# Antibody Fv variants against the Nudix domain of NudC

The target was the Nudix hydrolase domain of the NAD-capped RNA hydrolase NudC from Escherichia coli.

Target sequence: PQIAPCIIVAIRRDDSILLAQHTRHRNGVHTVLAGFVEVGETLEQAVAREVMEESGIKVKNLRYVTSQPWPFPQSLMTAFMAEYDSGDIVIDPKELLEANWYRYDDLPLLPPPGTVARRLIEDT

Starting Fv, numbered sequentially along each chain: VH: EVQLVQSGAEVKKPGASVKVSCKASGYTFKYYTIHWVRQAPGQGLEWIGYIFPEYGMITYARKFQGRVTMTADTSTSTVYMELSSLRSEDTAVYYCARQTSLMPGGFEYWGQGTLVTVSS VL: DVQVTQSPSSLSASVGDRVTITCRSSQSIYGGEADYGVSWYLHKPGKAPQLLIYEASTRASGVPDRFSGSGSGTDFTLTISSLQPEDFATYYCQQIGINTITFGQGTKVEIK

Predicted structure:
Amino acid sequence: PQIAPCIIVAIRRDDSILLAQHTRHRNGVHTVLAGFVEVGETLEQAVAREVMEESGIKVKNLRYVTSQPWPFPQSLMTAFMAEYDSGDIVIDPKELLEANWYRYDDLPLLPPPGTVARRLIEDT
Amino acid sequence: EVQLVQSGAEVKKPGASVKVSCKASGYTFKYYTIHWVRQAPGQGLEWIGYIFPEYGMITYARKFQGRVTMTADTSTSTVYMELSSLRSEDTAVYYCARQTSLMPGGFEYWGQGTLVTVSS
Amino acid sequence: DVQVTQSPSSLSASVGDRVTITCRSSQSIYGGEADYGVSWYLHKPGKAPQLLIYEASTRASGVPDRFSGSGSGTDFTLTISSLQPEDFATYYCQQIGINTITFGQGTKVEIK
């Protein structure tokens, strides 16, 4: 294989967005969810699986937004918007320190401008 | 806890090959890249390449293309770096290191280093 | 090929001094988001390198707040706000490039 497919997804609920603090971001940066596509999955299935595994949430109405090549590993990041469907947040502590719904008018510290993550958060 | 444990020091003659192992524990092995970096005496850090075990994806730095081979054994959570046609300038401490996440975040976890000495 | 240059190559400073190290690439690299693939490491003889800063400005776990990173594009800076005796070491920046990862040549910080 030469390019690893992966997904990044912003999840909306009403006037809020699901943001998570990854274990690597002790300074409080919060971002959207992401993960690699596994063998046998569509992009949409990977979104559903990653969101469930990391946050316990089910989503609906997935919409492709854009893609971004990325190095190390050489990957194609596919960006989605999704809507909350059901479930309570239950984090995977191996990956996340915290996850919650944040209102768009009261967001925590975000990734740098120009990243796909920042664009998904700001363009939702 | 995340750990990367490397094989012991090696002494080799010019023209030989060396294979250094890096055993990972404390995380989901197949989802993270492992990079190899070396430091020759009196020199800076030099990136050799990386392997992504899930897909077996590999990139070697141009300088090492044709002389380096990286492999992974997911059943033992171990990556290997083999450098062939050794020269005296390949004397260095060789490190394996894990990238922090999907985004290039840096190498947060490092092996203890493996000294490879190439002497004629 | 992309060149990564640190400045200065070495410096001497006293405990308590503010130290600034810069890292510059010779050209723009792999896509706009890759501009944030800059990391800084501390390296002492006989030990593995220690990650200080990743994603240009994010402090790694357990790193004291006297270490900070900044910059964008081709120009990045590591700042040590108040140098401590344990901070003398060689510092490396790491930038991503097309099909490669490049370390700067290193900056040796010596305490007077």

All structures and effects on binding described here were computed, and none was measured.

## Heavy CDR-H2 and target Phe36

Trial 1, heavy Y55K/S101A, came out ahead of the starting design in the prediction. Heavy Tyr55 had rested on target Ala4 and Pro5 and hydrogen-bonded to the Val37 backbone, whereas Lys55 lay against target Phe36. Heavy Ala101 met target Arg24, where the serine had had no stable partner. The Fv also shifted, and heavy Tyr31 lost its hydrogen bond to target Glu38. Lysine's methylene chain can suit an aromatic surface, but neither substitution could be credited alone. Both were carried forward.

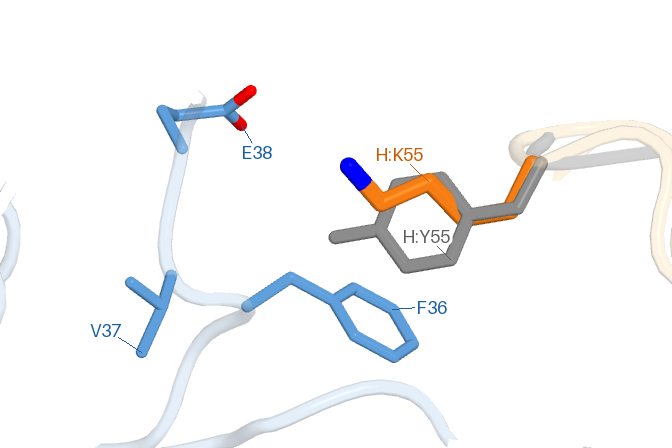
Heavy Y55K with the old binder overlaid on the new pose, showing the old side chain in gray, the new in orange, and target Phe36, Val37 and Glu38 in blue. Each close-up shows one of several predicted models, with close polar atoms joined by dashes; the text counts only contacts that most of the models share.

In trial 2, heavy K55H was predicted to bind far more weakly than the best design so far. Lys55 had leaned on target Phe36, but the histidine variant could not be placed reliably, leaving no new contacts to interpret. Tyrosine had been accommodated here, so a simple intolerance of rings seemed unlikely. Lysine stayed.

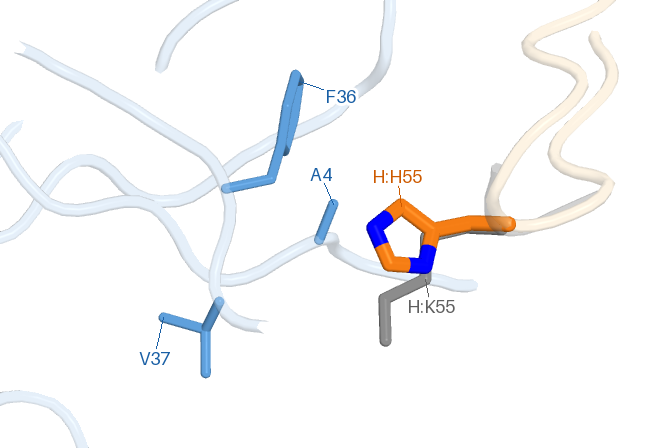
Heavy K55H near target Ala4, Phe36 and Val37, with the old binder overlaid on the new pose.

## Around the target's Trp70 to Gln74 segment

Trial 3 paired heavy P104I with light I98F and was predicted to be tolerated, without a gain. Heavy Ile104 covered target Trp70, Pro71 and Phe72 just as the proline had, suggesting that either nonpolar side chain could serve. Light Phe98 reached target Pro69, where the isoleucine had made no lasting contact, while heavy Ala101 left target Arg24. Neither substitution was kept.

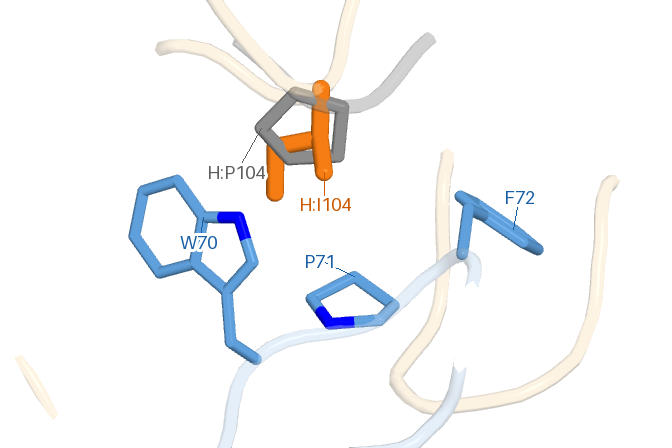
Heavy P104I beside target Trp70, Pro71 and Phe72.

Heavy Y50L/M103V, in trial 4, gave a poorer predicted binder and was dropped. Heavy Tyr50 had sat against target Phe72 and Pro73 and hydrogen-bonded to the Gln74 backbone, while heavy Met103 had touched target Trp70 and Pro112. The variant had no dependable placement. Leucine lacks tyrosine's ring and hydroxyl, and valine lacks methionine's reach, so either loss could have mattered.

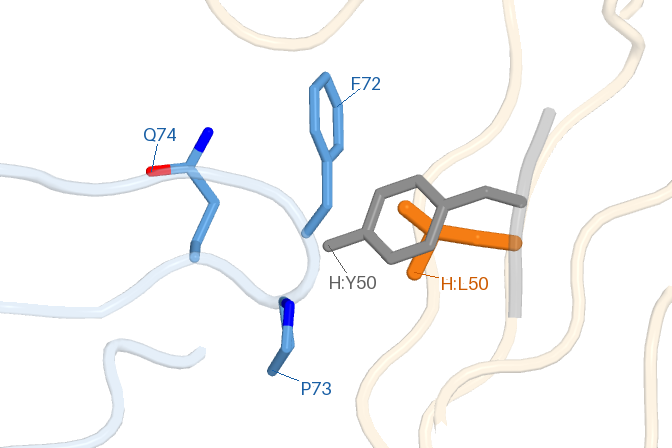
Heavy Y50L with target Phe72, Pro73 and Gln74.

Trial 5, heavy T33V with light Y30W, came out about level with the best design so far. Heavy Val33 kept the threonine's contact with target Phe72, and light Trp30 kept the tyrosine's contacts with target Pro69, Trp70 and Pro71. Similar shape at one site and a retained aromatic face at the other probably preserved the fit. The pair was not adopted.

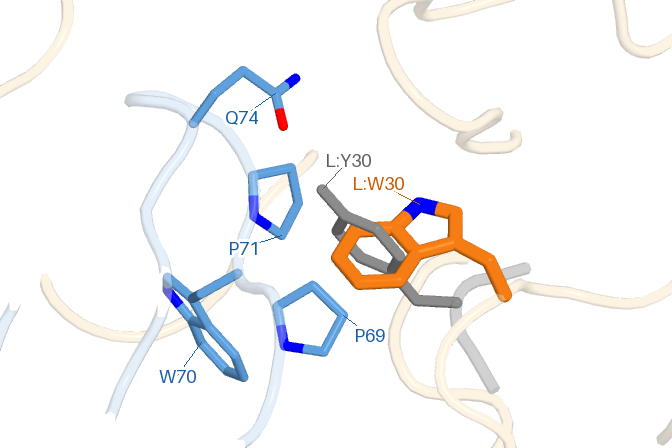
Light Y30W alongside target Pro69, Trp70, Pro71 and Gln74.

Light I98L alone made little predicted difference in trial 6 and was set aside. Unlike the isoleucine, Leu98 touched target Pro69, and its backbone hydrogen-bonded to target Gln74. Around target Phe72, heavy Trp47 gained contact while heavy Gln99 and Pro104 lost it. As in trial 3, reaching Pro69 came with no net benefit.

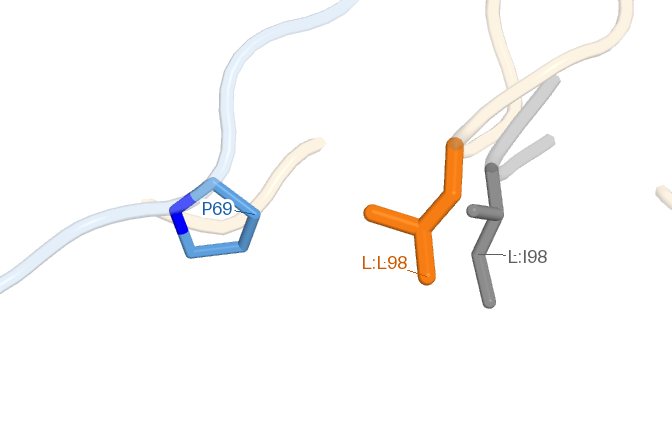
Light I98L next to target Pro69.

Trial 7 combined heavy M57I with light Y30D and fell slightly behind in the prediction. Heavy Met57 had spanned target Gln2, Ala4, Pro73 and Gln74, but the shorter isoleucine held only Ala4 and Pro73. Light Asp30 gave up the tyrosine's packing against target Pro69, Trp70 and Pro71, a largely nonpolar patch ill suited to a small carboxylate. Either loss might have explained the small decline, and both substitutions were discarded.

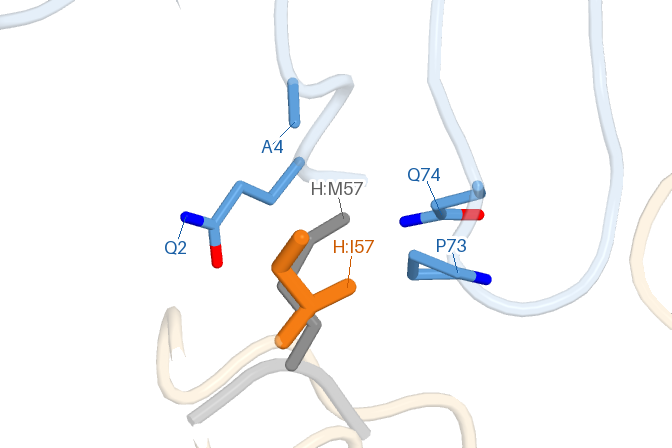
Heavy M57I among target Gln2, Ala4, Pro73 and Gln74.

Heavy F52W was predicted to be tolerated in trial 8, though no better. The larger ring still lay on target Phe36 and Pro73, but the Fv moved. Heavy Tyr32 gained target His22, while heavy Tyr50 lost its bond to the target Gln74 backbone and heavy Glu54 approached the similarly charged target Glu38. Gains and losses may have cancelled, and phenylalanine remained.

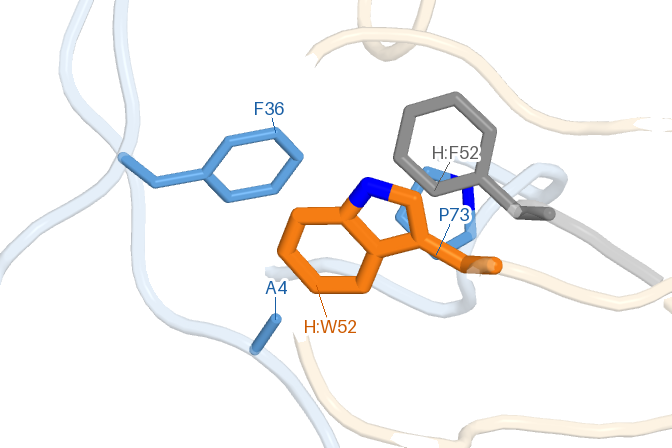
Heavy F52W with target Ala4, Phe36 and Pro73.

## Heavy CDR-H3, target Arg24 and the surrounding loops

In trial 9, heavy G105L was predicted to bind far more tightly. Gly105 had only grazed target Phe72, whereas Leu105 made a backbone hydrogen bond to target Arg24 in a shifted pose. Heavy Ala101 moved from target Arg24 to Phe36, and heavy Lys55 gained contact with target Ala4 and a backbone hydrogen bond to Gln2. Since leucine's own bond used its main chain, the benefit may have come from restricting a flexible loop and reseating the Fv. This became the best design so far.

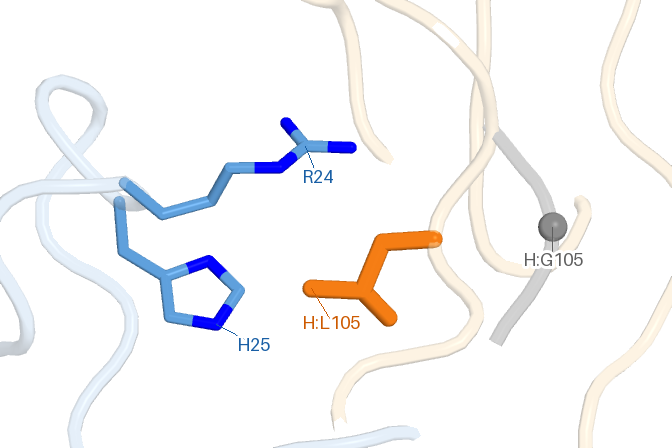
Heavy G105L near target Arg24 and His25, with the old binder overlaid on the new pose.

Trial 10, heavy T100P/E108D, left predicted binding essentially unchanged. Heavy Pro100 settled against target Arg24, which the threonine had only brushed. The shorter heavy Asp108, however, lost the glutamate's salt bridge to that arginine, and heavy Gly106 lost its backbone bond to it. Better packing may have been offset by weaker polar contacts. The pair was not carried forward.

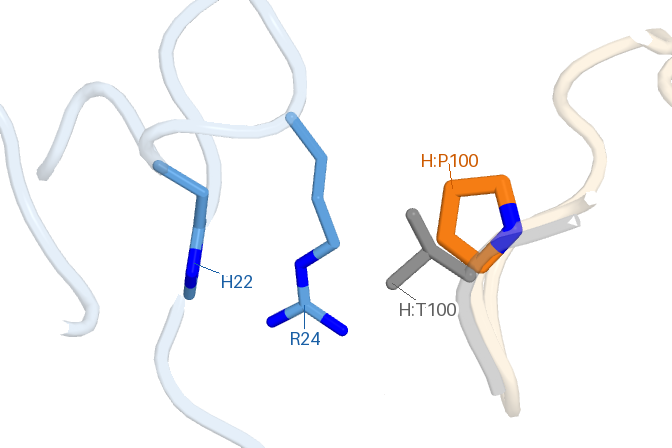
Heavy T100P beside target His22 and Arg24.

The combination of heavy M57K and light Y36L in trial 11 was predicted to be damaging and was rejected. Heavy Met57 had covered target Gln2, Ile3, Ala4, Pro73 and Gln74, of which lysine retained only Pro73. Heavy Lys55 also lost its hold on target Gln2 and Ala4. Light Leu36 kept the tyrosine's contact with target Trp70 and added Pro71. The contacts pointed toward the loss of methionine, as trial 7 partly had, although neither trial isolated it.

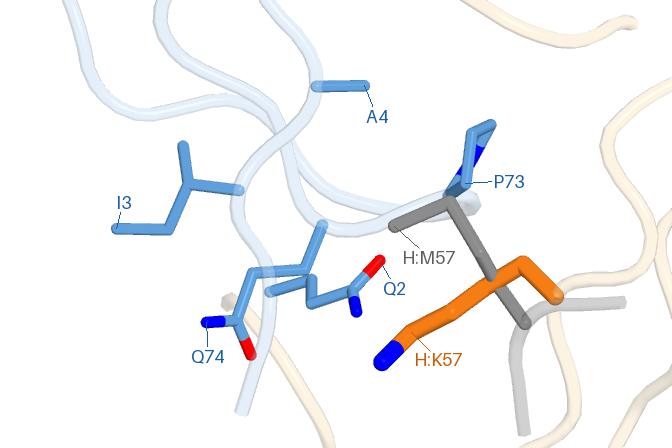
Heavy M57K with target Gln2, Ile3, Ala4, Pro73 and Gln74.

Trial 12 paired heavy T100P with light G97T and produced a better predicted binder. Heavy Pro100 packed against target His22 and Arg24, both only skimmed by the threonine, and heavy Met103 also reached Arg24. Light Thr97 made glancing contact with target Pro71, where glycine had had no regular partner. Unlike trial 10, this variant retained heavy Glu108, which may have let the extra packing pay off, but light Thr97 could also have contributed. Both substitutions joined the best design so far.

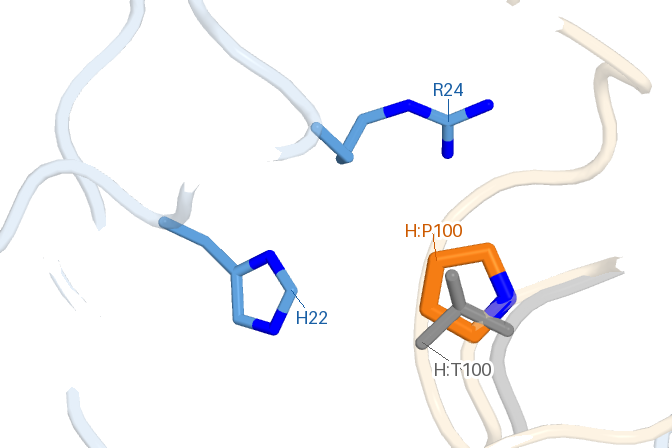
Heavy T100P with target His22 and Arg24.

Heavy T28K/Q99E came out behind in the prediction in trial 13. Heavy Thr28 had hydrogen-bonded to target Glu95, while Lys28 lay against target Lys94, bringing positive charges together. At heavy position 99, a faint contact with target Arg24 gave way to an equally faint one with Phe72. Hydrogen bonds from heavy Tyr50 to the target Gln74 backbone and from heavy Thr59 to Gln74 also disappeared. Repulsion was a plausible but unisolated cause, and neither substitution was kept.

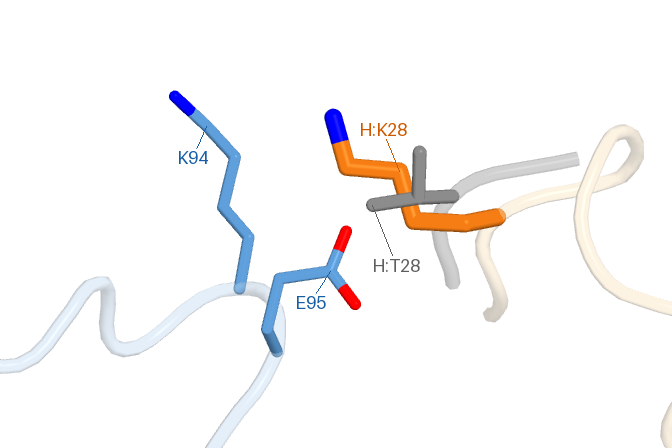
Heavy T28K near target Lys94 and Glu95.

In trial 14, heavy P100Y was about as good a predicted binder as the best design so far. Tyrosine kept the packing on target Arg24 and added a hydrogen bond to it, but gave up His22. Elsewhere, heavy Leu102 lost its main-chain bond to target Phe72. The position apparently did not require proline, although proline was retained.

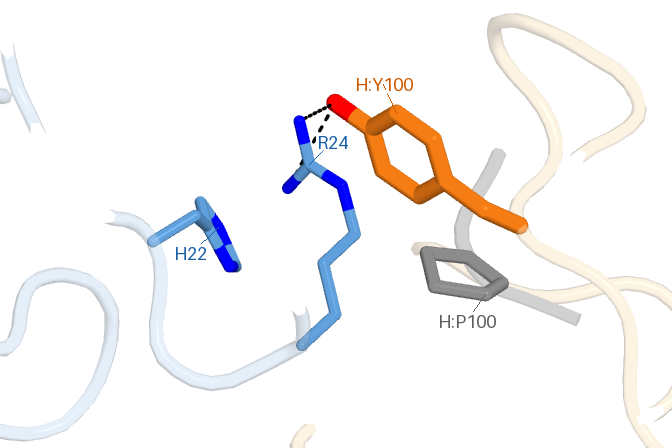
Heavy P100Y alongside target His22 and Arg24.

## The target surfaces near Trp70 and Phe36

Light Y36I/R59T, in trial 15, was predicted to be neutral and was not adopted. Light Ile36 stayed on target Trp70 and exchanged Pro71 for Thr115. Light Thr59 preserved the arginine's hydrogen bond to target Asn27, understandably for a bond made through the binder's backbone. Light Glu33 lost its salt bridge to target Arg119, perhaps balanced by new backbone bonds from heavy Met103 to target Trp70 and from heavy Leu105 to target Arg24.

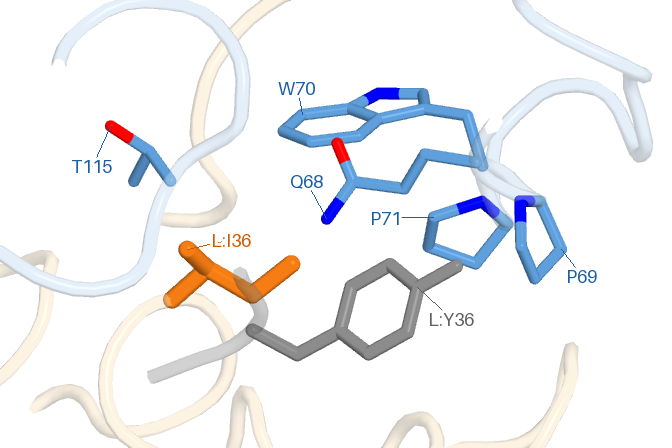
Light Y36I with target Gln68, Pro69, Trp70, Pro71 and Thr115.

Trial 16, heavy F52I/L102W, was predicted to be severely damaging and was discarded. Heavy Phe52 had bridged target Phe36 and Pro73. Heavy Leu102 had nestled among target Cys6, Gly35, Phe36 and Met77, with a main-chain hydrogen bond to the Phe72 backbone. No trustworthy arrangement emerged for the variant. Tryptophan may have been too bulky for the leucine's site, or isoleucine a poor replacement for the aromatic ring, but the trial could not separate these explanations.

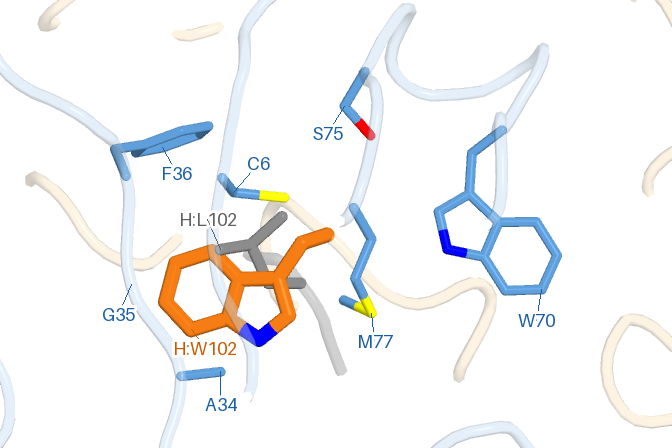
Heavy L102W among target Cys6, Ala34, Gly35, Phe36, Trp70, Ser75 and Met77.

## The interface as a whole

The best design overall was that of trial 12, carrying heavy Y55K/T100P/S101A/G105L and light G97T. It was predicted to bind far more tightly than the start, although its modelled interface was only moderately certain.

Final sequence: VH: EVQLVQSGAEVKKPGASVKVSCKASGYTFKYYTIHWVRQAPGQGLEWIGYIFPEKGMITYARKFQGRVTMTADTSTSTVYMELSSLRSEDTAVYYCARQPALMPLGFEYWGQGTLVTVSS VL: DVQVTQSPSSLSASVGDRVTITCRSSQSIYGGEADYGVSWYLHKPGKAPQLLIYEASTRASGVPDRFSGSGSGTDFTLTISSLQPEDFATYYCQQITINTITFGQGTKVEIK

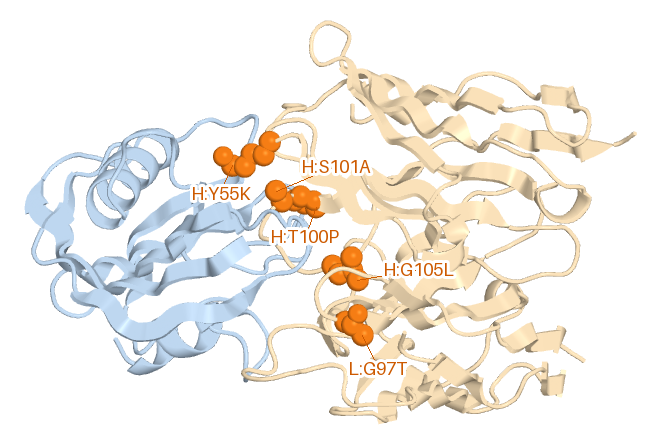
The final complex, with the target in pale blue, the binder in pale orange and side chains that differ from the start as orange spheres.

The predictions favored broad nonpolar coverage of target Phe36 and the Trp70 to Pro73 stretch. That meant aromatic residues at heavy 50 and 52, with Tyr50 also bonding to target Gln74, leucine at heavy 102, and a long, uncharged methionine at heavy 57 reaching target Gln2 to Ala4. Heavy Leu105, from the only single substitution to give a large predicted gain, ended up against target Phe72 alongside light Ile96 and Ile101. Lysine at heavy 55 and alanine at heavy 101 were favored as a pair, and both finished on target Phe36.

Around target Arg24, the preferred arrangement combined packing from proline or tyrosine at heavy 100 with backbone hydrogen bonds from CDR-H3. Light positions 36, 59 and 98 appeared more forgiving.

The predictions argued most directly against histidine at heavy 55 and a return to glycine at heavy 105. With less certainty, because the substitutions came in pairs, they disfavored removing the rings at heavy 50 or 52, enlarging heavy Leu102, shortening or charging heavy Met57, and placing a positive charge at heavy 28 beside target Lys94.